# Side-chain changes in a minibinder against a polyisoprenoid-binding protein

The target, a polyisoprenoid-binding protein from Alphaproteobacteria: MTFSRINRVLSATTLGAFLLLSACSQAPEATAQAEKVTEKTAAATTYEPIGIPSGTYVMDKEHGYVTFSYSHFGLSNPQLRFRDIDASVQLDAENLENSKVTALIKSASIDSGVDRFDDHLNSDGWFDTAKFPEITFESTGFTRESQTTGKMTGDLTIMGTTKPITFDVTLLKAFDHPMKKSPYMGLEGRGTLLRSDFGLGKYAPNVTDEVSILISGEFGKSE

The starting binder, 92 residues long: MSPSDRYIAATFAAMNDAVKENTRRILRRLKAAPSDEAIDDLYDFVMMVFGPADELEEAFERIRRMRRRRGSGSRAEAVDLIDTLLSLLDAA

Computed backbone of the complex, before any changes:
């Protein structure tokens, strides 16, 4: 295989990154929820209501974050983000496992903090954002693991390739927002993917194939 | 040794053996089939493997000139740069 095969590999996109830190920084609330779950090993687990109604919750664009990180030779762990995200949760507060999450990311909104690098990432050798302007996620299931945690599965589409992914999701807070006067929830999601799963493993392991993803956002009830 | 060469050499010295061998394999493939597309791939390699860096601006500009000009002269210059990279890698 020669130069043309390398070109096909190079049209793949992703920033190989490794940050496999399980989010042990999940908080005192997660600890309290673990204690409740432990007490119920012999009987069906019953969770408290989350304190907000069923409905459509939309990510506040001023407080929504999708970041990813990889390892650059083990020397650093670059952290990049997408700036333009539309995400929503169709919440079933009585049966959280029926809830649905969708997200749409404008791929050209990638932001490394370095303009030249962003320009390169937009090119047809990487994200090819002129051809693939959108990255999408559609949840396929949610399994609750504690009062505030669970695993969300869904279909992630990058550059026209769709693959399943699992996020560890944490409910950080749910309340009636005193300033917005509407129900709100704070959500965090952590996951990993391999760039090669999307045909995008170019330069692995120089730039790691595994990418860590962190999602954080404030979601307000719109309907 | 130019500032770009020092930066590249230091980066290669930080690579473990598996990463060095993969890097060598990539560079040899680019050298073996010189083409106008190889010049594009050389830019991509330098950008992604070394990252954006002020120390590499002369190298990036050199490759950008090769990309604008194209042709056998630029392909030969790309091979010369690849040979320099291989030499720095072998010395690291």
């Amino acid at each position: 295989m020669t130069f043309s095969r390398i070109n096909r590999v190079l049209s793949a996109t992703t920033l190989g990154a490794f940050l496999l830190l399980s989010a042990c920084s999940q908080a005192p609330e997660a600890t309290a929820q673990a204690e409740k779950v432990t007490e119920k090993t012999a009987a069906a687990t019953t969770y408290e209501p989350i304190g907000i109604p069923s409905g459509t919750y939309v990510m506040d664009k001023e407080h929504g974050y999708v970041t990813f990180s990889y390892s650059h030779f083990g020397l650093s762990n670059p952290q990049l983000r997408f700036r333009d995200i539309d995400a929503s949760v169709q919440l079933d507060a009585e049966n959280l496992e029926n809830s649905k999450v969708t997200a749409l990311i404008k791929s050209a909104s990638i932001d490394s903090g370095v303009d030249r690098f962003d320009d390169h990432l937009n090119s047809d050798g990487w994200f090819d954002t002129a051809k693939f302007p959108e990255i999408t996620f559609e949840s396929t299931g949610f399994t609750r693991e504690s009062q505030t945690t669970g695993k969300m599965t869904g279909d992630l589409t990058i550059m026209g390739t769709t693959k399943p992914i699992t996020f560890d999701v944490t409910l950080l807070k749910a309340f009636d927002h005193p300033m917005k006067k509407s129900p709100y929830m704070g959500l965090e999601g952590r996951g990993t993917l391999l760039r090669s799963d999307f045909g995008l493993g170019k330069y692995a392991p120089n730039v790691t194939d595994e990418v860590s993803i962190l999602i954080s956002g404030e979601f307000g009830k719109s309907e | 040794m130019s500032p770009s060469d020092r930066y590249i050499a230091a980066t290669f010295a930080a690579m473990n053996d598996a990463v060095k061998e993969n890097t060598r394999r990539i560079l040899r493939r680019l050298k073996a089939a010189p083409s106008d597309e190889a010049i594009d791939d050389l830019y991509d390699f330098v950008m992604m493997v070394f990252g954006p860096a002020d120390e590499l601006e002369e190298a990036f500009e050199r490759i950008r000139r090769m990309r604008r000009r194209r042709g056998s002269g630029s392909r030969a210059e790309a091979v010369d740069l690849i040979d320099t990279l291989l030499s720095l890698l072998d010395a690291a």

The site combines a helical patch of the target (Arg116, Phe117, His120) with loops bearing His72, Phe73, Val114, Trp126 and Lys202 through Asn206. The binder's second helix lies against Tyr203 through Asn206, while its third brings Asp44, Met47 and Met48 toward the target's aromatic rings.

All structures and outcomes here are computed predictions, untested by experiment. Each step alters the working design, meaning the best binder so far.

## Step 1: I26F

The I26F variant is predicted to bind less tightly than the working design. Ile26, in the binder's second helix, packs against target Tyr203, whereas phenylalanine makes no lasting contact. Binder Asn22 and Thr23 also lose their hydrogen bonds to target Asn206, suggesting that the larger ring disturbs how this helix sits.

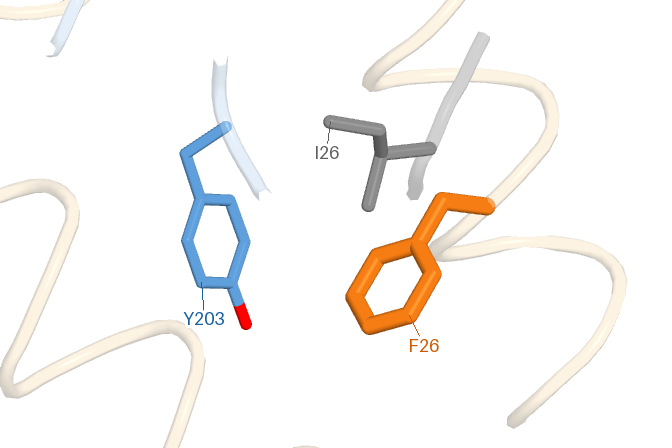
I26F near Tyr203, with the old side chain gray, the new one orange and target residues blue. Here and below, any dashes link polar atoms that lie close in one sampled model; a bond that most other predictions lack is treated as absent in the text.

## Step 2: M15Q and D41W

In silico, M15Q with D41W looks like a large downgrade. The binder's loop residue Met15 grazes target Phe73 and Asn206, and its third-helix Asp41 grazes Tyr203. The variant has no reliable placement on the target. Tryptophan may be too bulky here, but the two effects cannot be separated.

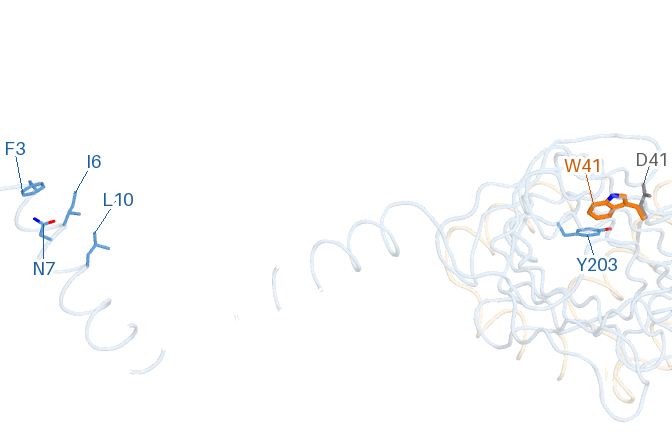
D41W with target Tyr203, Phe3, Ile6, Asn7 and Leu10.

## Step 3: I26F and E37D

Together, I26F and E37D are expected to leave the binder less able to bind, and its position becomes uncertain. Glu37, in the binder's third helix, has no steady contact to lose. Since I26F alone gives up packing on target Tyr203, it is the likelier cause.

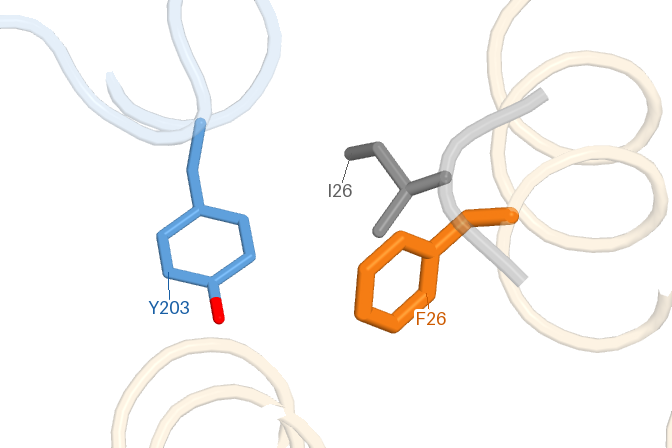
I26F beside target Tyr203.

## Step 4: M48A and E57D

M48A with E57D weakens predicted binding. The binder's Met48 lies against target Phe117, His120, Trp126 and Tyr203; alanine keeps only Trp126 and Tyr203. In the fourth helix, Asp57 preserves the salt bridge that Glu57 makes with target Arg116. Lost packing is therefore a plausible explanation, though neither change is tested alone.

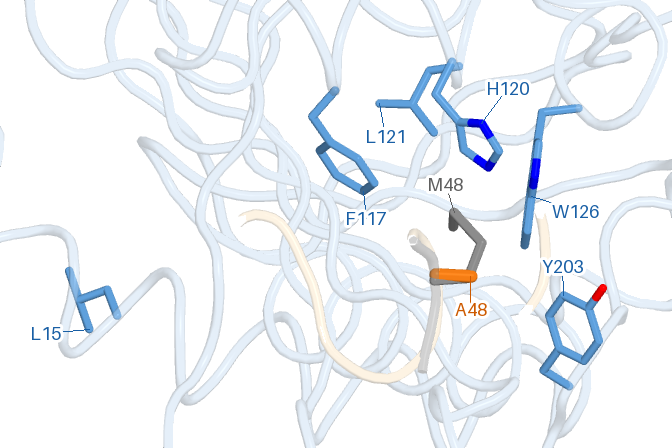
M48A among target Leu15, Phe117, His120, Leu121, Trp126 and Tyr203.

## Step 5: F50E and E57R

The variant with F50E and E57R is predicted to bind far less tightly and has no dependable docked position. Binder Phe50, in the third helix, only brushes target His72, but glutamate puts a charge where a hydrophobic ring was. E57R replaces Arg116's salt-bridge partner with a like charge. Either could be responsible.

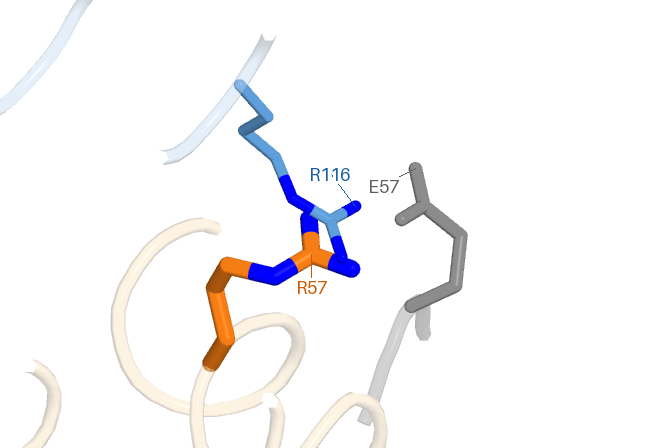
E57R near target Arg116, with the variant overlaid on the earlier design's pose.

## Step 6: A53T and M66I

Computationally, A53T with M66I looks like a downgrade, with no trustworthy arrangement of the complex. The binder's loop residue Ala53 lightly touches target Arg116, and its fourth-helix Met66 makes no stable contact. Both replacements branch close to the backbone and might strain it, but the contacts offer no explanation.

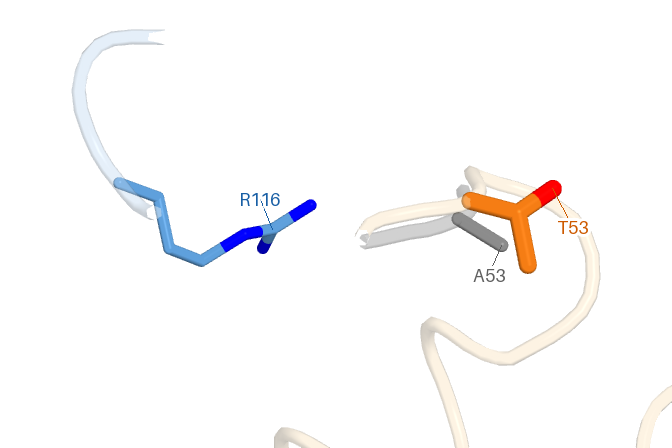
A53T beside target Arg116.

## Step 7: T11F and M48S

T11F with M48S is predicted to leave the binder about as able to bind as before. In its first helix, Phe11 keeps threonine's contact with target Phe73 and adds Leu75. Ser48 gives up methionine's packing on target Phe117 and His120, but stays against Trp126 and Tyr203 and hydrogen-bonds to His120 and Trp126.

Binder Val49 and Phe50 gain packing on Asn206 and Phe73 respectively, while binder Tyr43 leaves His120. These gains, including hydrogen bonds that alanine cannot make, may offset the smaller side chain. The working design remains the starting sequence.

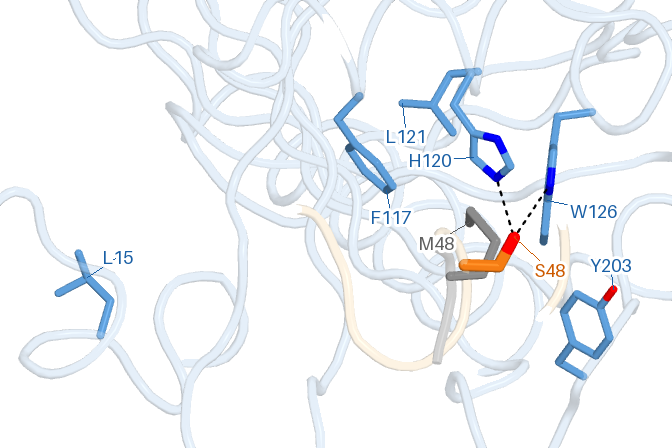
M48S among target Leu15, Phe117, His120, Leu121, Trp126 and Tyr203.

## Step 8: V19P and D41E

V19P with D41E strengthens predicted binding. Pro19, in the binder's second helix, retains valine's packing on target Phe73 and Asn206 and adds a backbone hydrogen bond to Asn206. Glu41, like aspartate, only skims target Tyr203. Binder Met48 now reaches Leu121, and Val49 reaches Asn206. Proline's constrained backbone may help seat the helix, although the gain belongs to the pair. Both changes enter the working design.

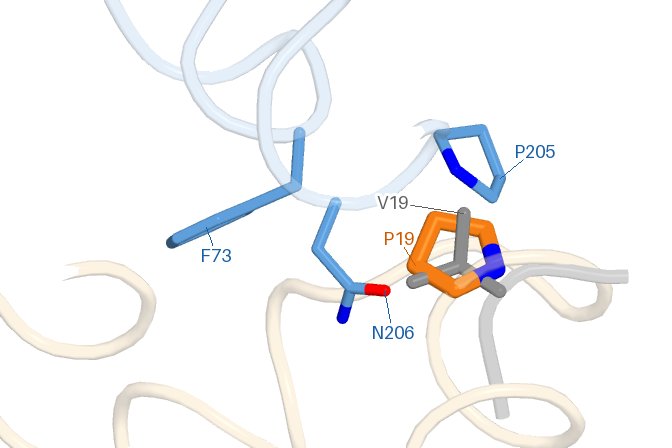
V19P against target Phe73, Pro205 and Asn206.

## Step 9: V49Q

The V49Q variant is expected to bind less tightly. Val49, in the binder's third helix, packs on target Tyr203 and Asn206 and hydrogen-bonds through its backbone to His72. Glutamine keeps the His72 and Asn206 contacts and adds a hydrogen bond to Asn206, but loses Tyr203. Binder Ala53 also loses a backbone hydrogen bond to target Arg116. The new polar contact apparently cannot repay these losses.

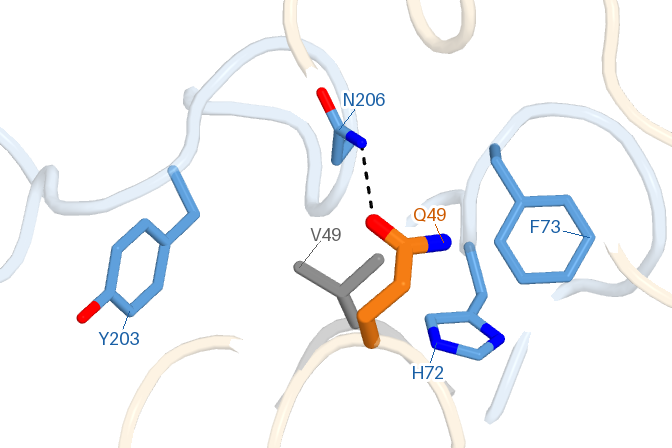
V49Q with target His72, Phe73, Tyr203 and Asn206.

## Step 10: F60R

In silico, F60R looks like an upgrade. Phe60, in the binder's fourth helix, packs on target Arg116, whereas arginine places a like charge nearby. Binder Glu57 loses its salt bridge to Arg116, and Ala53 its backbone hydrogen bond. These contacts would suggest a loss and do not explain the result. F60R is carried forward.

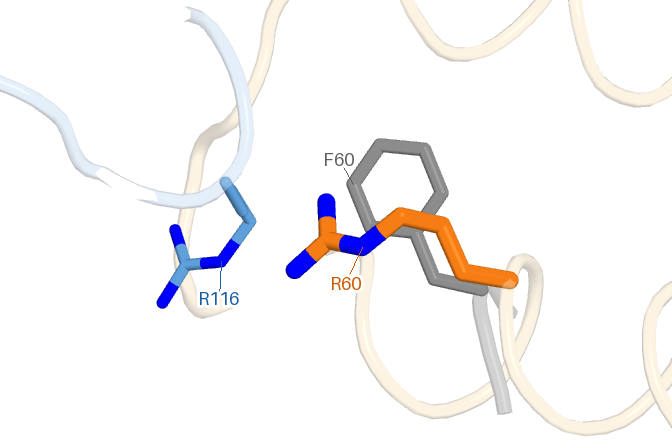
F60R beside target Arg116.

## Step 11: T23S and A78L

T23S with A78L is predicted to leave the binder better able to bind. In its second helix, serine drops threonine's methyl group but keeps the hydrogen bond to target Asn206. Position 78, in its fifth helix, has no steady target contact before or after. Leucine might stabilize the binder itself, but the contacts reveal no cause. Both changes join the working design.

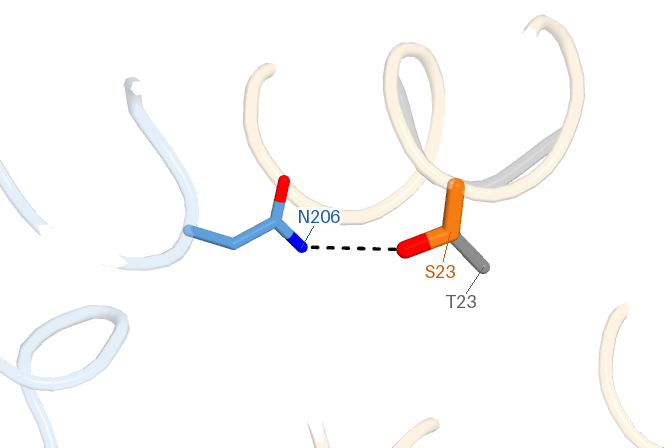
T23S beside target Asn206.

## Step 12: I26V and G51F

I26V with G51F greatly weakens predicted binding. Binder Val26 still packs on target Tyr203. The loop residue Gly51 hardly touches target His72, while Phe51 makes a backbone hydrogen bond to it and packs on Val114 and Phe117. Binder Glu41 and Asp44 also gain contacts, with Tyr203 and Trp126 respectively.

However, binder Pro52 loses Val114 and its backbone hydrogen bond to Arg116, and Pro19 leaves Phe73. The loop may need glycine's flexibility, though I26V could contribute.

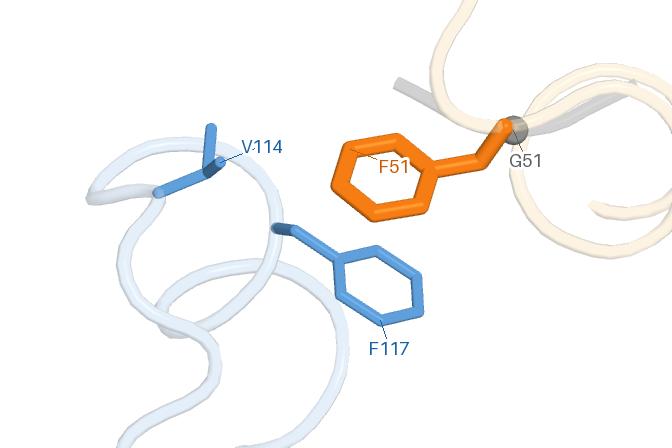
G51F against target Val114 and Phe117.

## Step 13: N16S and P19E

The variant with N16S and P19E is predicted to bind less tightly. The binder's loop position 16 has no lasting target contact either way. Glu19 reproduces proline's packing on target Phe73, Pro205 and Asn206 and its backbone hydrogen bond, while binder Asp44 gains packing on Trp126. The contacts leave the decline unexplained; lost backbone rigidity is one possibility.

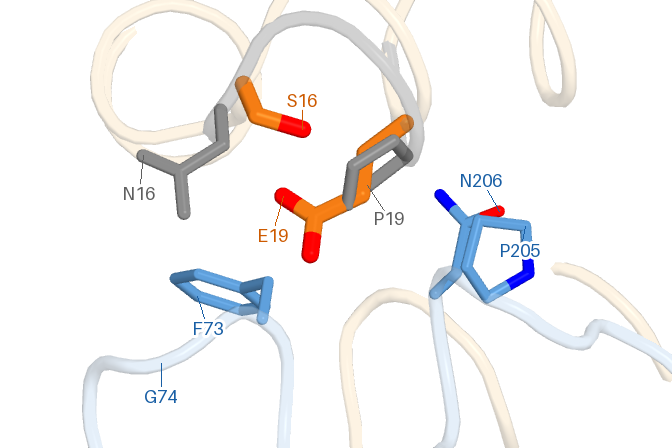
P19E and N16S near target Phe73, Gly74, Pro205 and Asn206.

## Step 14: D44E and F50Y

Computationally, D44E with F50Y looks like a severe downgrade, and no credible binding position emerges. Binder Asp44 hydrogen-bonds to target His120, Trp126 and Tyr203 and forms a salt bridge with Lys202. Glutamate keeps the charge, but its extra length may misalign this network. Phe50, at the fringe near target His72, is also replaced in step 5's large decline, so it may share responsibility.

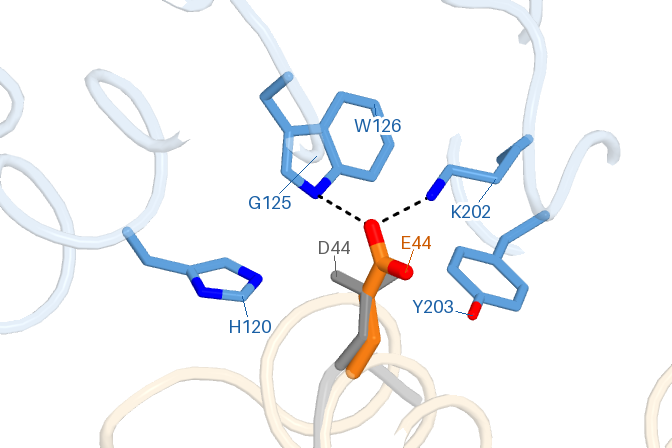
D44E with target His120, Gly125, Trp126, Lys202 and Tyr203.

## Step 15: G51A and A53P

G51A with A53P is expected to leave the binder far less able to bind. Ala51, like glycine, just grazes target His72, and Pro53 loses alanine's light contact with Arg116. Binder Asp44 gains packing on Trp126, but Met47 loses it on Phe117 and Pro52 on Arg116. Both changes restrict the backbone, which may distort the loop.

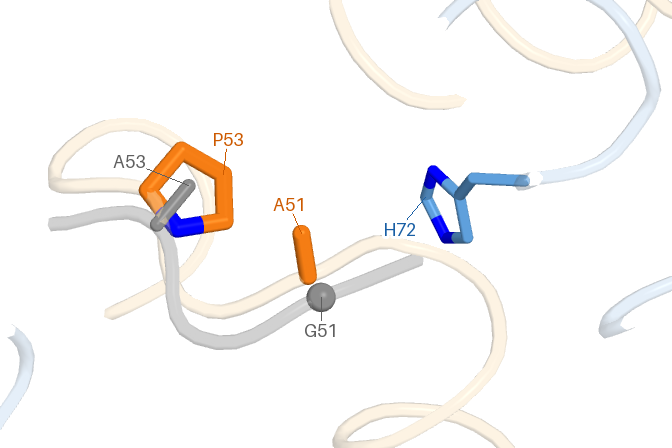
G51A and A53P with target His72.

## Step 16: P19M and P52Y

P19M with P52Y sharply weakens predicted binding. Binder Met19 keeps proline's contacts with target Phe73, Pro205 and Asn206, and the loop's Tyr52 keeps those with Val114, Arg116 and Phe117. Nearby, however, binder Met47 loses Phe117 and Met48 loses Leu121. Replacing the prolines may shift the third helix even though their own contacts survive.

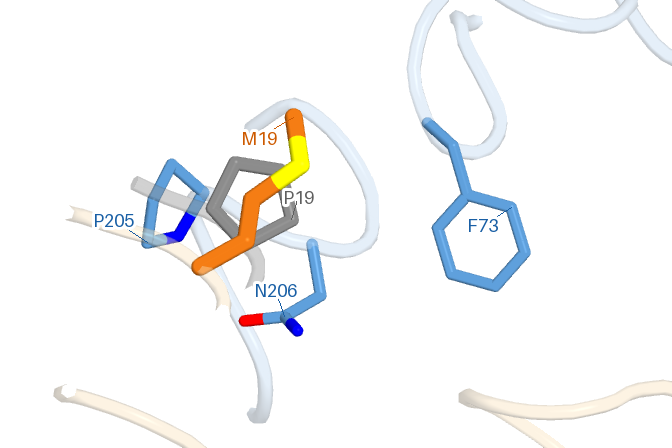
P19M against target Phe73, Pro205 and Asn206.

## The resulting design and what the target favors

The best design comes from step 11 and carries V19P, T23S, D41E, F60R and A78L: MSPSDRYIAATFAAMNDAPKENSRRILRRLKAAPSDEAIDELYDFVMMVFGPADELEEARERIRRMRRRRGSGSRAELVDLIDTLLSLLDAA

Its interface is modelled with confidence, and its predicted binding is far better than that of the starting design.

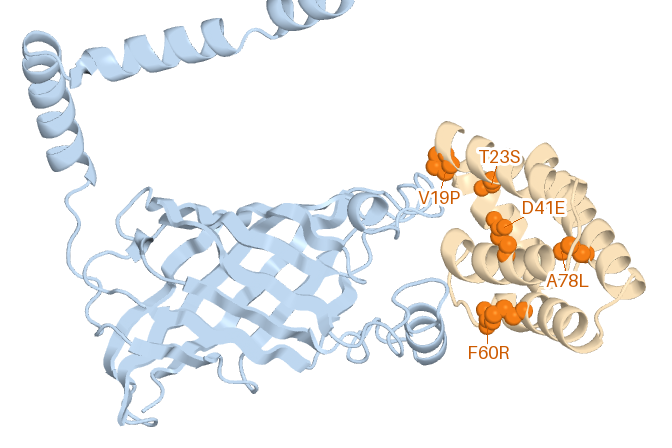
The final complex, with the target pale blue, the binder pale orange and side chains that differ from the start as orange spheres.

The predictions favor an interface centered on the binder's third helix. Position 44 suits a short acid that engages target His120, Trp126, Lys202 and Tyr203. Methionines at 47 and 48 cover Phe117 and His120, although serine at 48 is tolerated alongside T11F. Target Tyr203 favors hydrophobic neighbors in binder Ile26, Phe45 and Val49.

In the second helix, the favored design has proline at 19 against target Phe73 and Pro205, with Asn22 and a small hydroxyl side chain at 23 hydrogen-bonding to Asn206. Near target Arg116, binder Asp54 supplies a salt bridge, and arginine outperforms phenylalanine at 60 for reasons that remain unclear.

The clearest changes to avoid are phenylalanine at 26 and glutamine at 49, each tested alone. Paired changes also argue for leaving Asp44, Phe50, the Gly51–Pro52–Ala53 loop and Pro19 in place, since every variant that replaces one of them is predicted to bind less well.